Biochemist: The target is the circadian clock oscillator protein KaiB.

Target sequence: MSPRKTYILKLYVAGNTPNSVRALKTLKNILEVEFQGVYALKVIDVLKNPQLAEEDKILATPTLAKVLPLPVRRIIGDLSDREKVLIGLDLLYGELQDSDDF

Starting minibinder: SKNYDKFQKKLREALKIHKKGKGSEKEFEKVLQKIIKLGEGDKGIYEDVYRLNVFLREDYPEDDPDYKRYKKLAKKFKELAAQ

A model of the two together, with the target as the first chain:
């Protein structure tokens, strides 16, 4: 089920570490499945672009930021958690208190 | 809205043109002109295009002509959104 809007996303990383490479690979896989090419993703290395990270108030890496559609959202931490990413992008309704542990 | 759905199609078109790189500036601006018309019926479109141009200018150093072009476009759409 494709989203009806085009998503514009930024992924903030600190260098080209194995964790950063893995987070990007997993994220791109999630996005290809969910959006089927209707997204734009930019990777920002905060070590190379500290001003951009400061302007966007990035406190930890990796961080995924949804720039569009509004509202702006940030997802911090384990970006390999598909459900957490989908909830953070407003693609899946499911608060943590609605857990699937029945 | 119907205008927002048309904008989504134009947004994807604009992003595809941008990926072509240098030499596509007139084509990109032509699509943005069509988007201006759509925003007359849905002012939220102007805010989205403002954010798009801020996003695009980040690819360039501040002394690059493309940075200056996207900065000017971002200012234009922010003013349109405020009307």
């Amino acid at each position: 089920m494709s989203p009806r809007k085009t998503y514009i996303l930024k992924l903030y990383v600190a260098g080209n570490t194995p964790n950063s490479v893995r987070a990007l690979k997993t994220l791109k896989n999630i996005l290809e499945v969910e959006f089927q090419g209707v997204y734009a993703l930019k990777v920002i290395d905060v070590l190379k672009n500290p001003q951009l990270a400061e302007e966007d108030k990035i406190l930890a890496t990796p961080t995924l930021a949804k720039v569009l559609p509004l509202p702006v959202r940030r997802i911090i931490g384990d970006l390999s958690d598909r459900e957490k990413v989908l909830i953070g992008l407003d693609l899946l309704y499911g608060e943590l208190q609605d857990s699937d542990d029945f | 809205s119907k205008n927002y759905d048309k904008f989504q199609k134009k947004l994807r078109e604009a992003l595809k043109i941008h990926k072509k790189g240098k030499g596509s500036e007139k084509e990109f601006e032509k699509v943005l002109q069509k988007i201006i018309k759509l925003g007359e019926g849905d002012k939220g479109i102007y805010e989205d295009v403002y954010r798009l141009n801020v996003f695009l200018r980040e690819d360039y150093p501040e002394d690059d002509p493309d940075y200056k072009r996207y900065k000017k476009l971002a200012k234009k759409f922010k003013e349109l959104a405020a009307q």

Structural biologist: None of these binders has been made or assayed, so every structure and outcome here is a prediction.

Biochemist: The first trial combines L15I and D48S. What do those binder residues touch?

Structural biologist: Leu15, in helix 1, grazes KaiB's Thr6 and Ala40, while Asp48, in helix 3, rests on its Leu68. Predicted binding is greatly improved, making this variant the incumbent. Ile15 packs against the target's Thr6 and Ile8, and Ser48 keeps the Leu68 contact. Binder Glu47 also gains KaiB's Leu70, and binder Arg51 gains Val67 and Val72. A branched side chain may fit the target's strands better, and losing a charge may suit the hydrophobic patch, but I can't divide the credit.

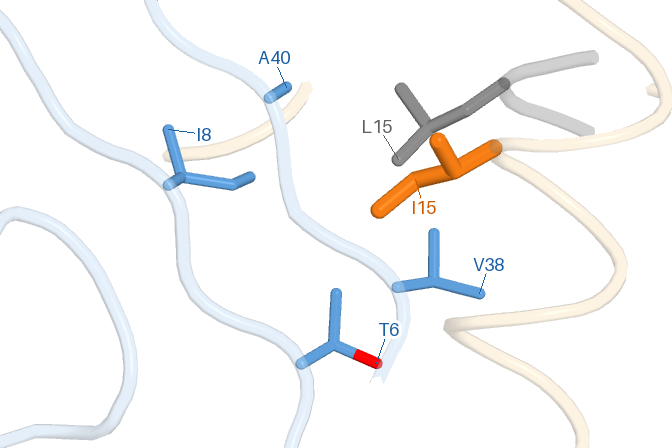
L15I beside KaiB's Thr6, Ile8, Val38 and Ala40, with the old side chain gray, the new one orange and target residues blue. Dashes in these pictures mark polar contacts in a single prediction; the discussion ignores those that don't recur across predictions.

Biochemist: What about L52V with D59E?

Structural biologist: In binder helix 3, Leu52 packs on KaiB's Ile8 and Asp59 forms a salt bridge with its Lys42. The variant badly underperforms in silico. Val52 and Glu59 hardly reach the target, and binder Ile15 loses Ile8. Both mutations preserve chemistry while changing length, so reach probably matters.

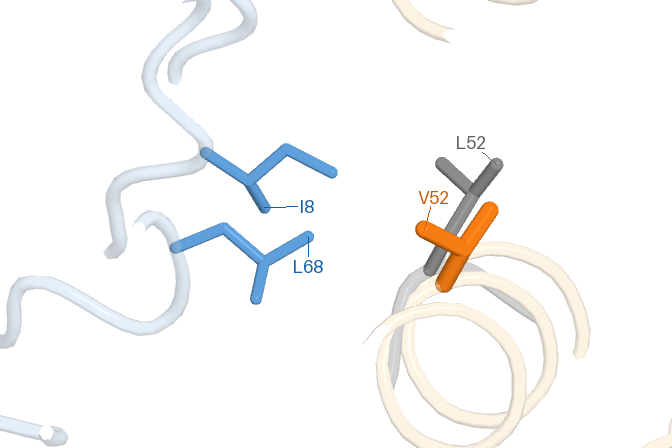
L52V with KaiB's Ile8 and Leu68.

Biochemist: And I15T with R51Q?

Structural biologist: Binder Ile15 sits on KaiB's Thr6 and Ile8, and Arg51 lies against its Val67 and Val72. By the model, this variant is far less likely to bind, and it settles into no reliable pose. Both replacements are smaller and offer less nonpolar surface, which may weaken both patches.

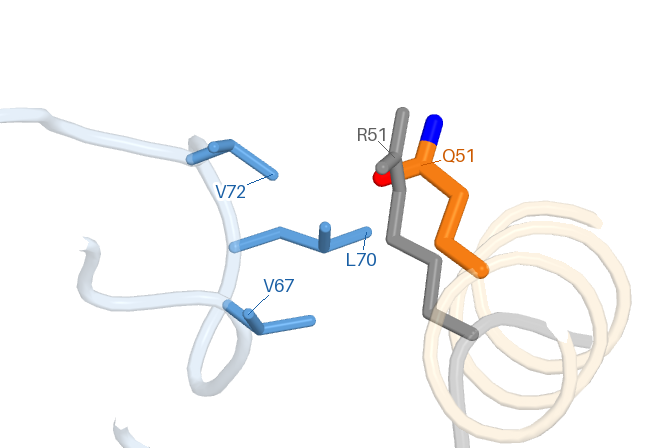
R51Q overlaid on the incumbent's pose, near KaiB's Val67, Leu70 and Val72.

Biochemist: How does R12K with F28L fare?

Structural biologist: Arg12, in binder helix 1, touches KaiB's Val38 and hydrogen-bonds to the backbone of its Arg4. Phe28, in helix 2, has no lasting target contact. The pair outperforms in silico and becomes the incumbent, carrying all four mutations forward.

Lys12 keeps Val38 without the hydrogen bond, and Leu28 stays off the interface. Binder Ile15 gains KaiB's Ala40 and binder Lys16 gains Val38, while Ser48 and Leu52 loosen from the target. Helix 1 may seat better, though either mutation could be responsible.

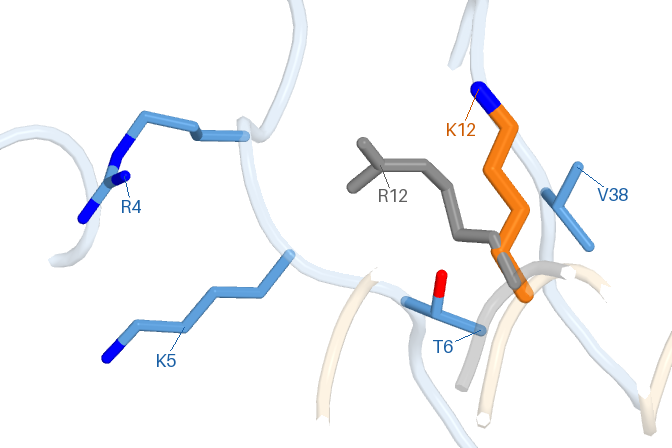
R12K with KaiB's Arg4, Lys5, Thr6 and Val38.

Biochemist: What happens with G41A and R51K?

Structural biologist: Gly41 is in a binder loop with no regular target contact, and Arg51 covers KaiB's Val67 and Val72. The predicted effect is negative. Lys51 keeps Val67 but trades Val72 for Leu68 and Leu70, while Ala41 stays clear. Arginine's broad tip may suit that patch better, or the loop may need glycine's flexibility.

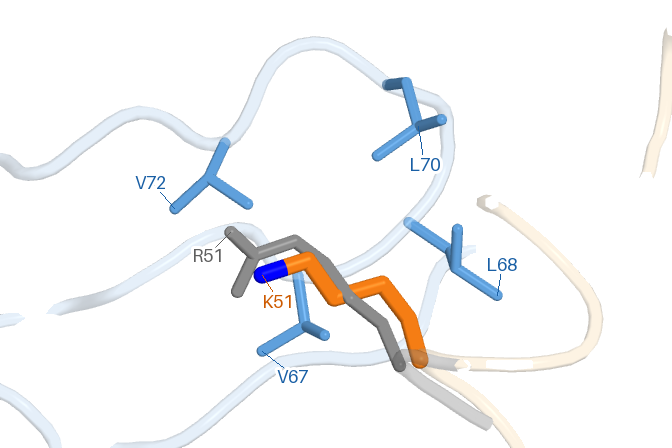
R51K among KaiB's Val67, Leu68, Leu70 and Val72.

Biochemist: Take K12M with F55Y.

Structural biologist: Binder Lys12 touches KaiB's Val38. Phe55, in helix 3, packs on the target's Ile8, Lys10, Ala40 and Lys42, and its backbone hydrogen-bonds to Lys42. This design is predicted to bind much more weakly.

Met12 adds KaiB's Thr6, and Tyr55 keeps everything but Ala40. Helix 1 contacts rearrange: Gln8 and Leu11 gain some, but Ile15 loses the target's Thr6 and Val38, and Lys16 loses Val38. The added hydroxyl or the methionine may disturb the fit along the strands.

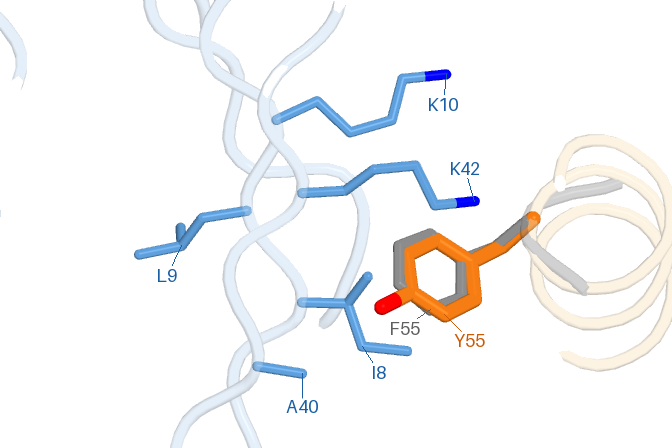
F55Y with KaiB's Ile8, Lys10, Ala40 and Lys42.

Biochemist: What do Q8N and D59Y do?

Structural biologist: Gln8, in binder helix 1, packs on KaiB's Lys5 and Thr6 and hydrogen-bonds to the Thr6 backbone. Asp59 pairs with the target's Lys42. Predicted binding is essentially unchanged, so the incumbent stays.

Asn8 hydrogen-bonds to Thr6 and the Arg4 backbone, and Tyr59 packs on Lys42. Binder Glu58 gives up its Lys42 salt bridge but takes over the backbone hydrogen bond from Phe55. The new contacts may offset the lost ones, suggesting that the bridges to Lys42 are replaceable.

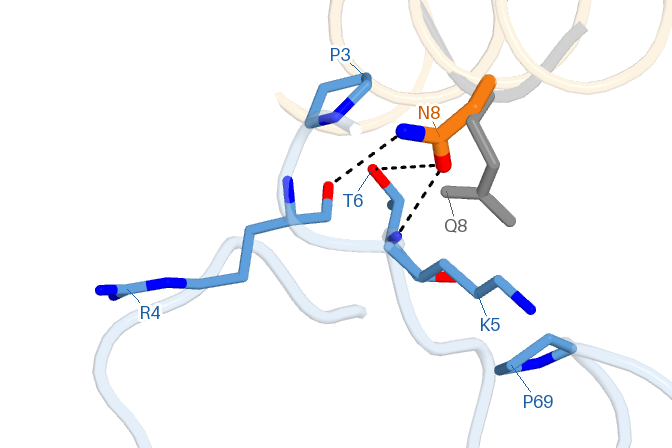
Q8N beside KaiB's Arg4, Lys5 and Thr6.

Biochemist: And K12N with G21D?

Structural biologist: Binder Lys12 leans on KaiB's Val38, while Gly21, in a loop, makes no consistent contact. Predicted binding is sharply reduced. Asn12 only brushes the target's Thr6 and Val38, and Asp21 remains off the interface. Asparagine may be too short to cover the valine, and replacing glycine could strain the loop.

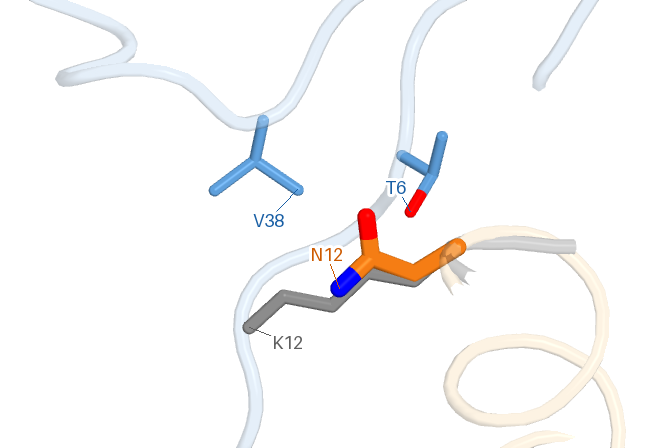
K12N with KaiB's Thr6 and Val38.

Biochemist: How about E47R and F55I, both in binder helix 3?

Structural biologist: Glu47 touches KaiB's Leu70, and Phe55 spans its Ile8, Lys10, Ala40 and Lys42. The predicted effect is strongly negative, with no dependable binding pose. Isoleucine probably can't cover what the flat ring does, although the charge reversal may also contribute.

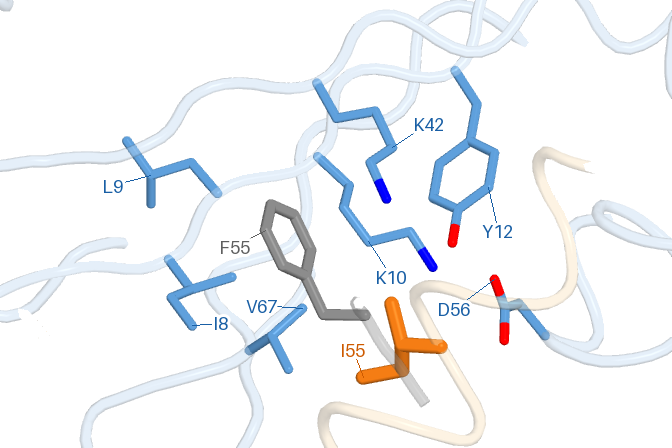
F55I superimposed on the incumbent's pose, near KaiB's Ile8, Lys10 and Lys42.

Biochemist: What comes of F7N with D59P?

Structural biologist: Phe7, in binder helix 1, just reaches KaiB's Leu68, and Asp59 bridges to its Lys42. The variant is much less likely to bind, by the model, and its placement is uncertain. Proline may distort the end of helix 3, and asparagine may remove hydrophobic support from the binder's own fold.

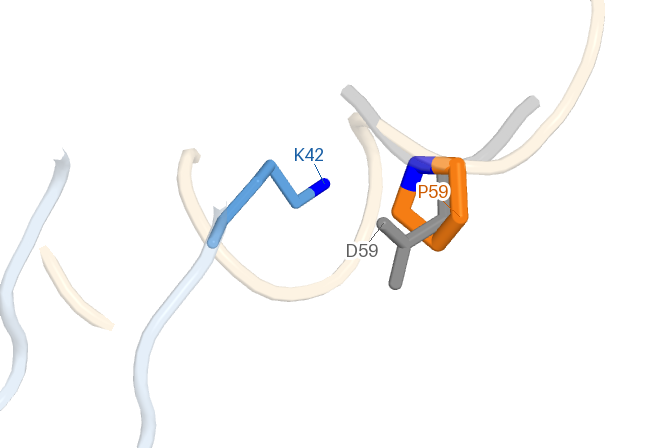
D59P beside KaiB's Lys42.

Biochemist: Consider E58A with E62V.

Structural biologist: Glu58, in binder helix 3, forms salt bridges with KaiB's Lys10 and Lys42 and packs on its Leu52, though it lies near the like-charged Asp56. Glu62, in the following loop, hydrogen-bonds to the target's Gln51. The pair underperforms by a wide margin in silico. Ala58 scarcely touches Lys42, and Val62 has no stable contact. Removing these polar links with little in return is the likely cost.

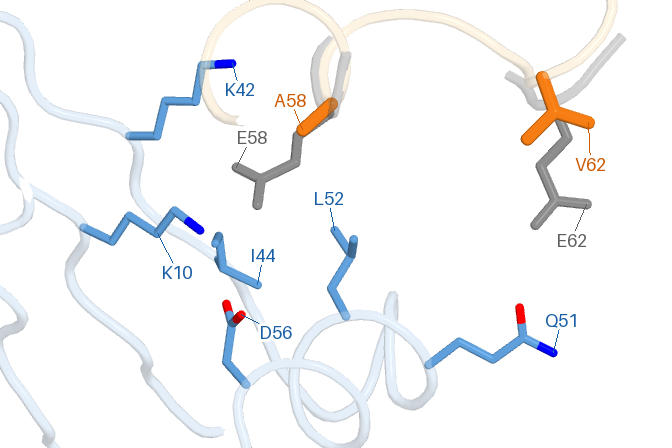
E58A and E62V with KaiB's Lys10, Lys42, Gln51, Leu52 and Asp56.

Biochemist: And L52V together with E58Q?

Structural biologist: Binder Leu52 now only skims KaiB's Ile8 and Leu68, while Glu58 pairs with its Lys10 and Lys42. Predicted binding is greatly reduced. Val52 skims the same residues. Gln58 hydrogen-bonds to the target's Lys10 and Asp56 and keeps the packing, but has no salt bridges. Charge may matter here, though L52V has now appeared in both this pair and an earlier poor one, and could be harmful itself.

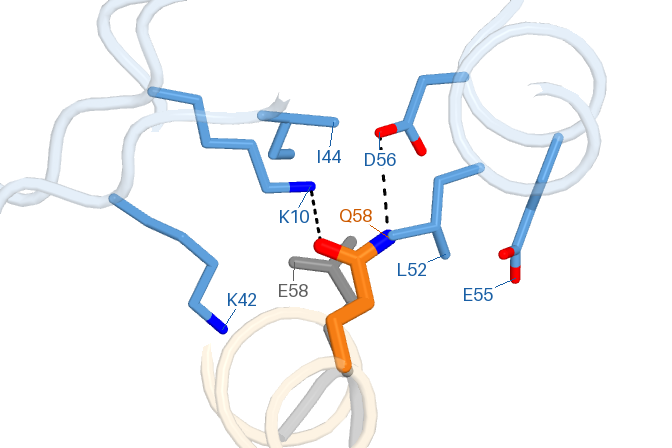
E58Q with KaiB's Lys10, Lys42, Leu52 and Asp56.

Biochemist: What about S1A and F7Y?

Structural biologist: Ser1, at the binder's tip, makes no persistent contact, and Phe7 lightly touches KaiB's Leu68. The variant is predicted to bind more weakly. Neither new residue holds on to the target, and binder Ser48 picks up Leu68. These small contact changes don't explain the result.

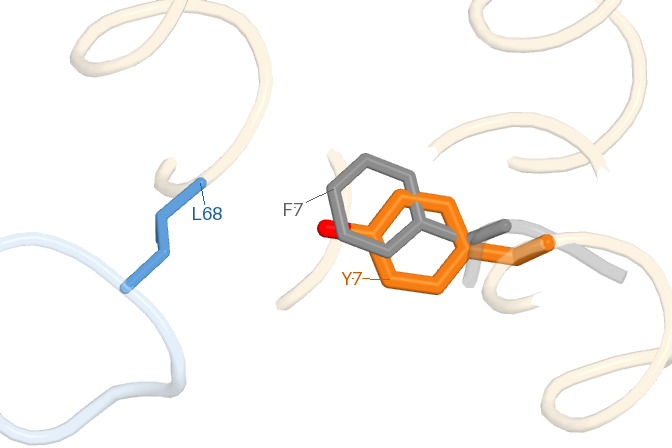
F7Y near KaiB's Leu68.

Biochemist: How does K19R with E47Y compare?

Structural biologist: Lys19, in binder helix 1, hydrogen-bonds to the backbone of KaiB's Tyr39, and Glu47 rests on its Leu70. In silico, this design severely underperforms, and no convincing pose emerges. Both replacements are bulkier and might crowd the interface, but there are no trustworthy contacts to check that against.

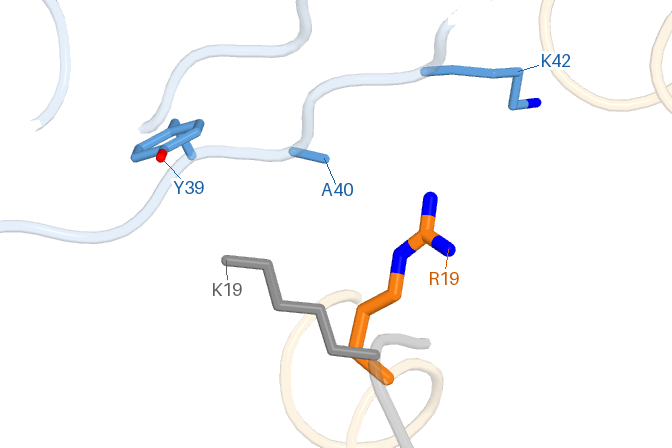
K19R placed on the incumbent's pose, near KaiB's Tyr39, Ala40 and Lys42.

Biochemist: Take I15L with D59F.

Structural biologist: Binder Ile15 nestles among KaiB's Thr6, Ile8, Val38 and Ala40, and Asp59 pairs with its Lys42. The predicted effect is large and negative. Leu15 loses Val38, as does binder Lys16. Phe59 packs on Lys42, and neither it nor binder Glu58 forms a salt bridge there. The Q8N and D59Y variant tolerates a similar change around Lys42, so I suspect the lost Val38 packing, without being able to isolate it.

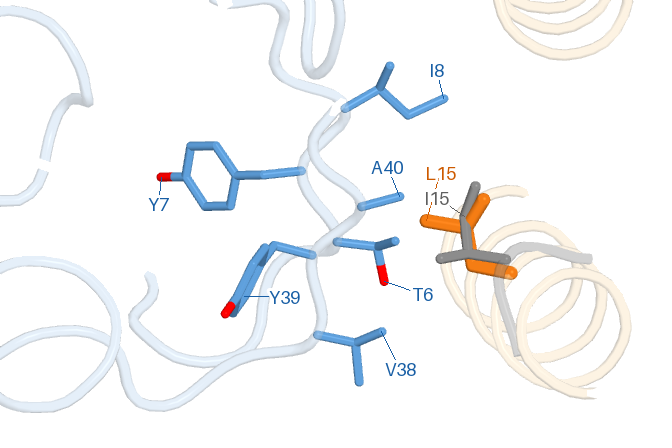
I15L among KaiB's Thr6, Ile8, Val38 and Ala40.

Biochemist: What do Q8Y and K19L do?

Structural biologist: Binder Gln8 and Lys19 hydrogen-bond to KaiB's backbone at Thr6 and Tyr39, respectively. The model makes binding far less likely and finds no credible pose. Leucine's side chain can't donate a hydrogen bond, and tyrosine probably can't match glutamine's geometry, so helix 1 may lose both polar anchors.

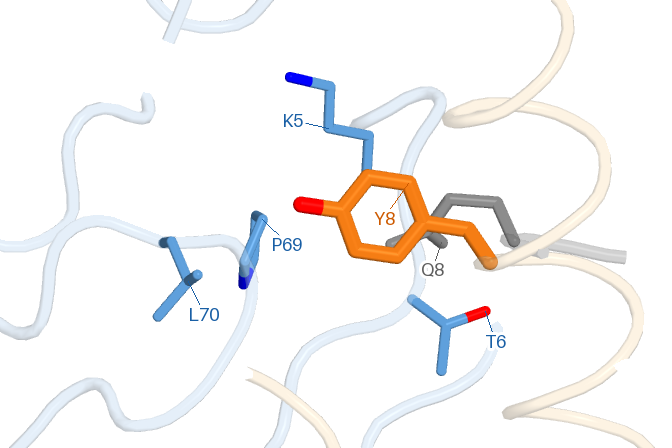
Q8Y overlaid on the incumbent's pose, near KaiB's Lys5, Thr6, Pro69 and Leu70.

Biochemist: And I15Q with S48K?

Structural biologist: Binder Ile15 covers KaiB's Thr6, Ile8, Val38 and Ala40, while Ser48 sits at the fringe of its Leu68 and Leu70. Predicted binding falls steeply, and the complex has no well-defined arrangement. Both mutations bring polar groups toward largely hydrophobic surfaces, where shedding water is probably costly.

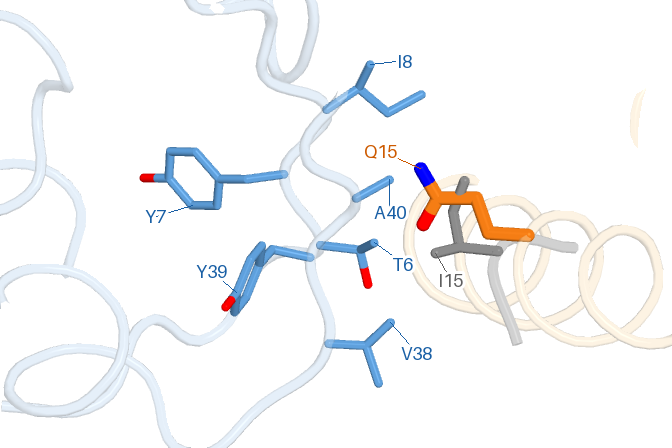
I15Q set on the incumbent's pose, among KaiB's Thr6, Ile8, Val38 and Ala40.

Biochemist: What happens with K12R and I15L?

Structural biologist: These restore starting residues where binder Lys12 and Ile15 both touch KaiB's Val38. The variant underperforms the incumbent in silico. Arg12 keeps Val38, adds Thr6 and regains the hydrogen bond to the target's Arg4 backbone, but comes close to that residue's positive charge. Leu15 again misses Val38. Repulsion, poorer packing or both may outweigh the recovered bond.

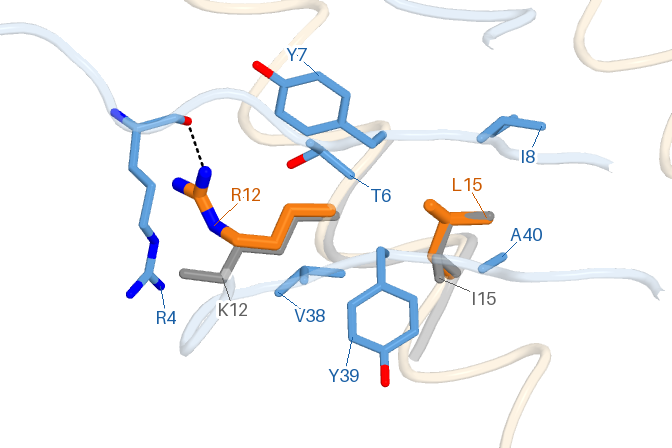
I15L and K12R with KaiB's Arg4, Thr6, Ile8, Val38 and Ala40.

Biochemist: How about R57W with E58N?

Structural biologist: In binder helix 3, Arg57 forms a salt bridge with KaiB's Glu55, and Glu58 does so with its Lys10 and Lys42. This variant is predicted to bind far more weakly. Trp57 merely grazes the target's Lys42 and Asn58 its Leu52, while binder Lys16 loses Val38. Losing the complementary charges is the probable cause.

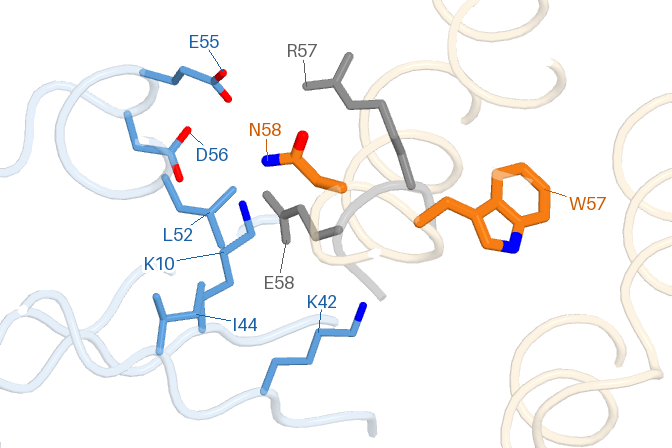
E58N and R57W with KaiB's Lys10, Lys42, Leu52, Glu55 and Asp56.

Biochemist: Which design is best overall?

Structural biologist: The incumbent from the fourth trial, carrying R12K, L15I, F28L and D48S. It is predicted to bind much more tightly than the start, with a confidently modelled interface.

Final sequence: SKNYDKFQKKLKEAIKIHKKGKGSEKELEKVLQKIIKLGEGDKGIYESVYRLNVFLREDYPEDDPDYKRYKKLAKKFKELAAQ

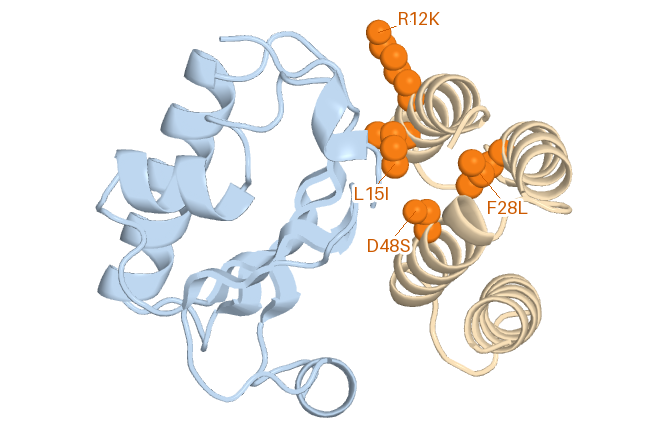
The final complex, with KaiB pale blue, the binder pale orange and side chains that differ from the start as orange spheres.

Biochemist: So what does KaiB want from a binder?

Structural biologist: Since the mutations come in pairs, each preference is an inference. The predictions favor hydrophobic packing across KaiB's strands, with binder Ile15 over Thr6, Ile8, Val38 and Ala40, and the Phe55 ring over Ile8, Lys10, Ala40 and Lys42. Along helix 1, they favor Lys12 reaching the target's Val38, a glutamine or perhaps asparagine at position 8 bonding to the Thr6 backbone, and Lys19 bonding to the Tyr39 backbone.

On binder helix 3, they favor Glu47, a small neutral Ser48 and the long Arg51 beside KaiB's hydrophobic stretch from Val67 to Val72. Farther along, Arg57 complements the target's Glu55, and Glu58 its Lys10 and Lys42. Position 59 looks more flexible, accepting tyrosine in place of aspartate at least alongside Q8N.

The predictions argue against leucine or polar residues at binder position 15, replacing Phe55, valine at 52, neutralizing Glu58 and proline at 59. Even conservative mutations deserve caution, because this surface appears to select for length and shape as well as chemistry.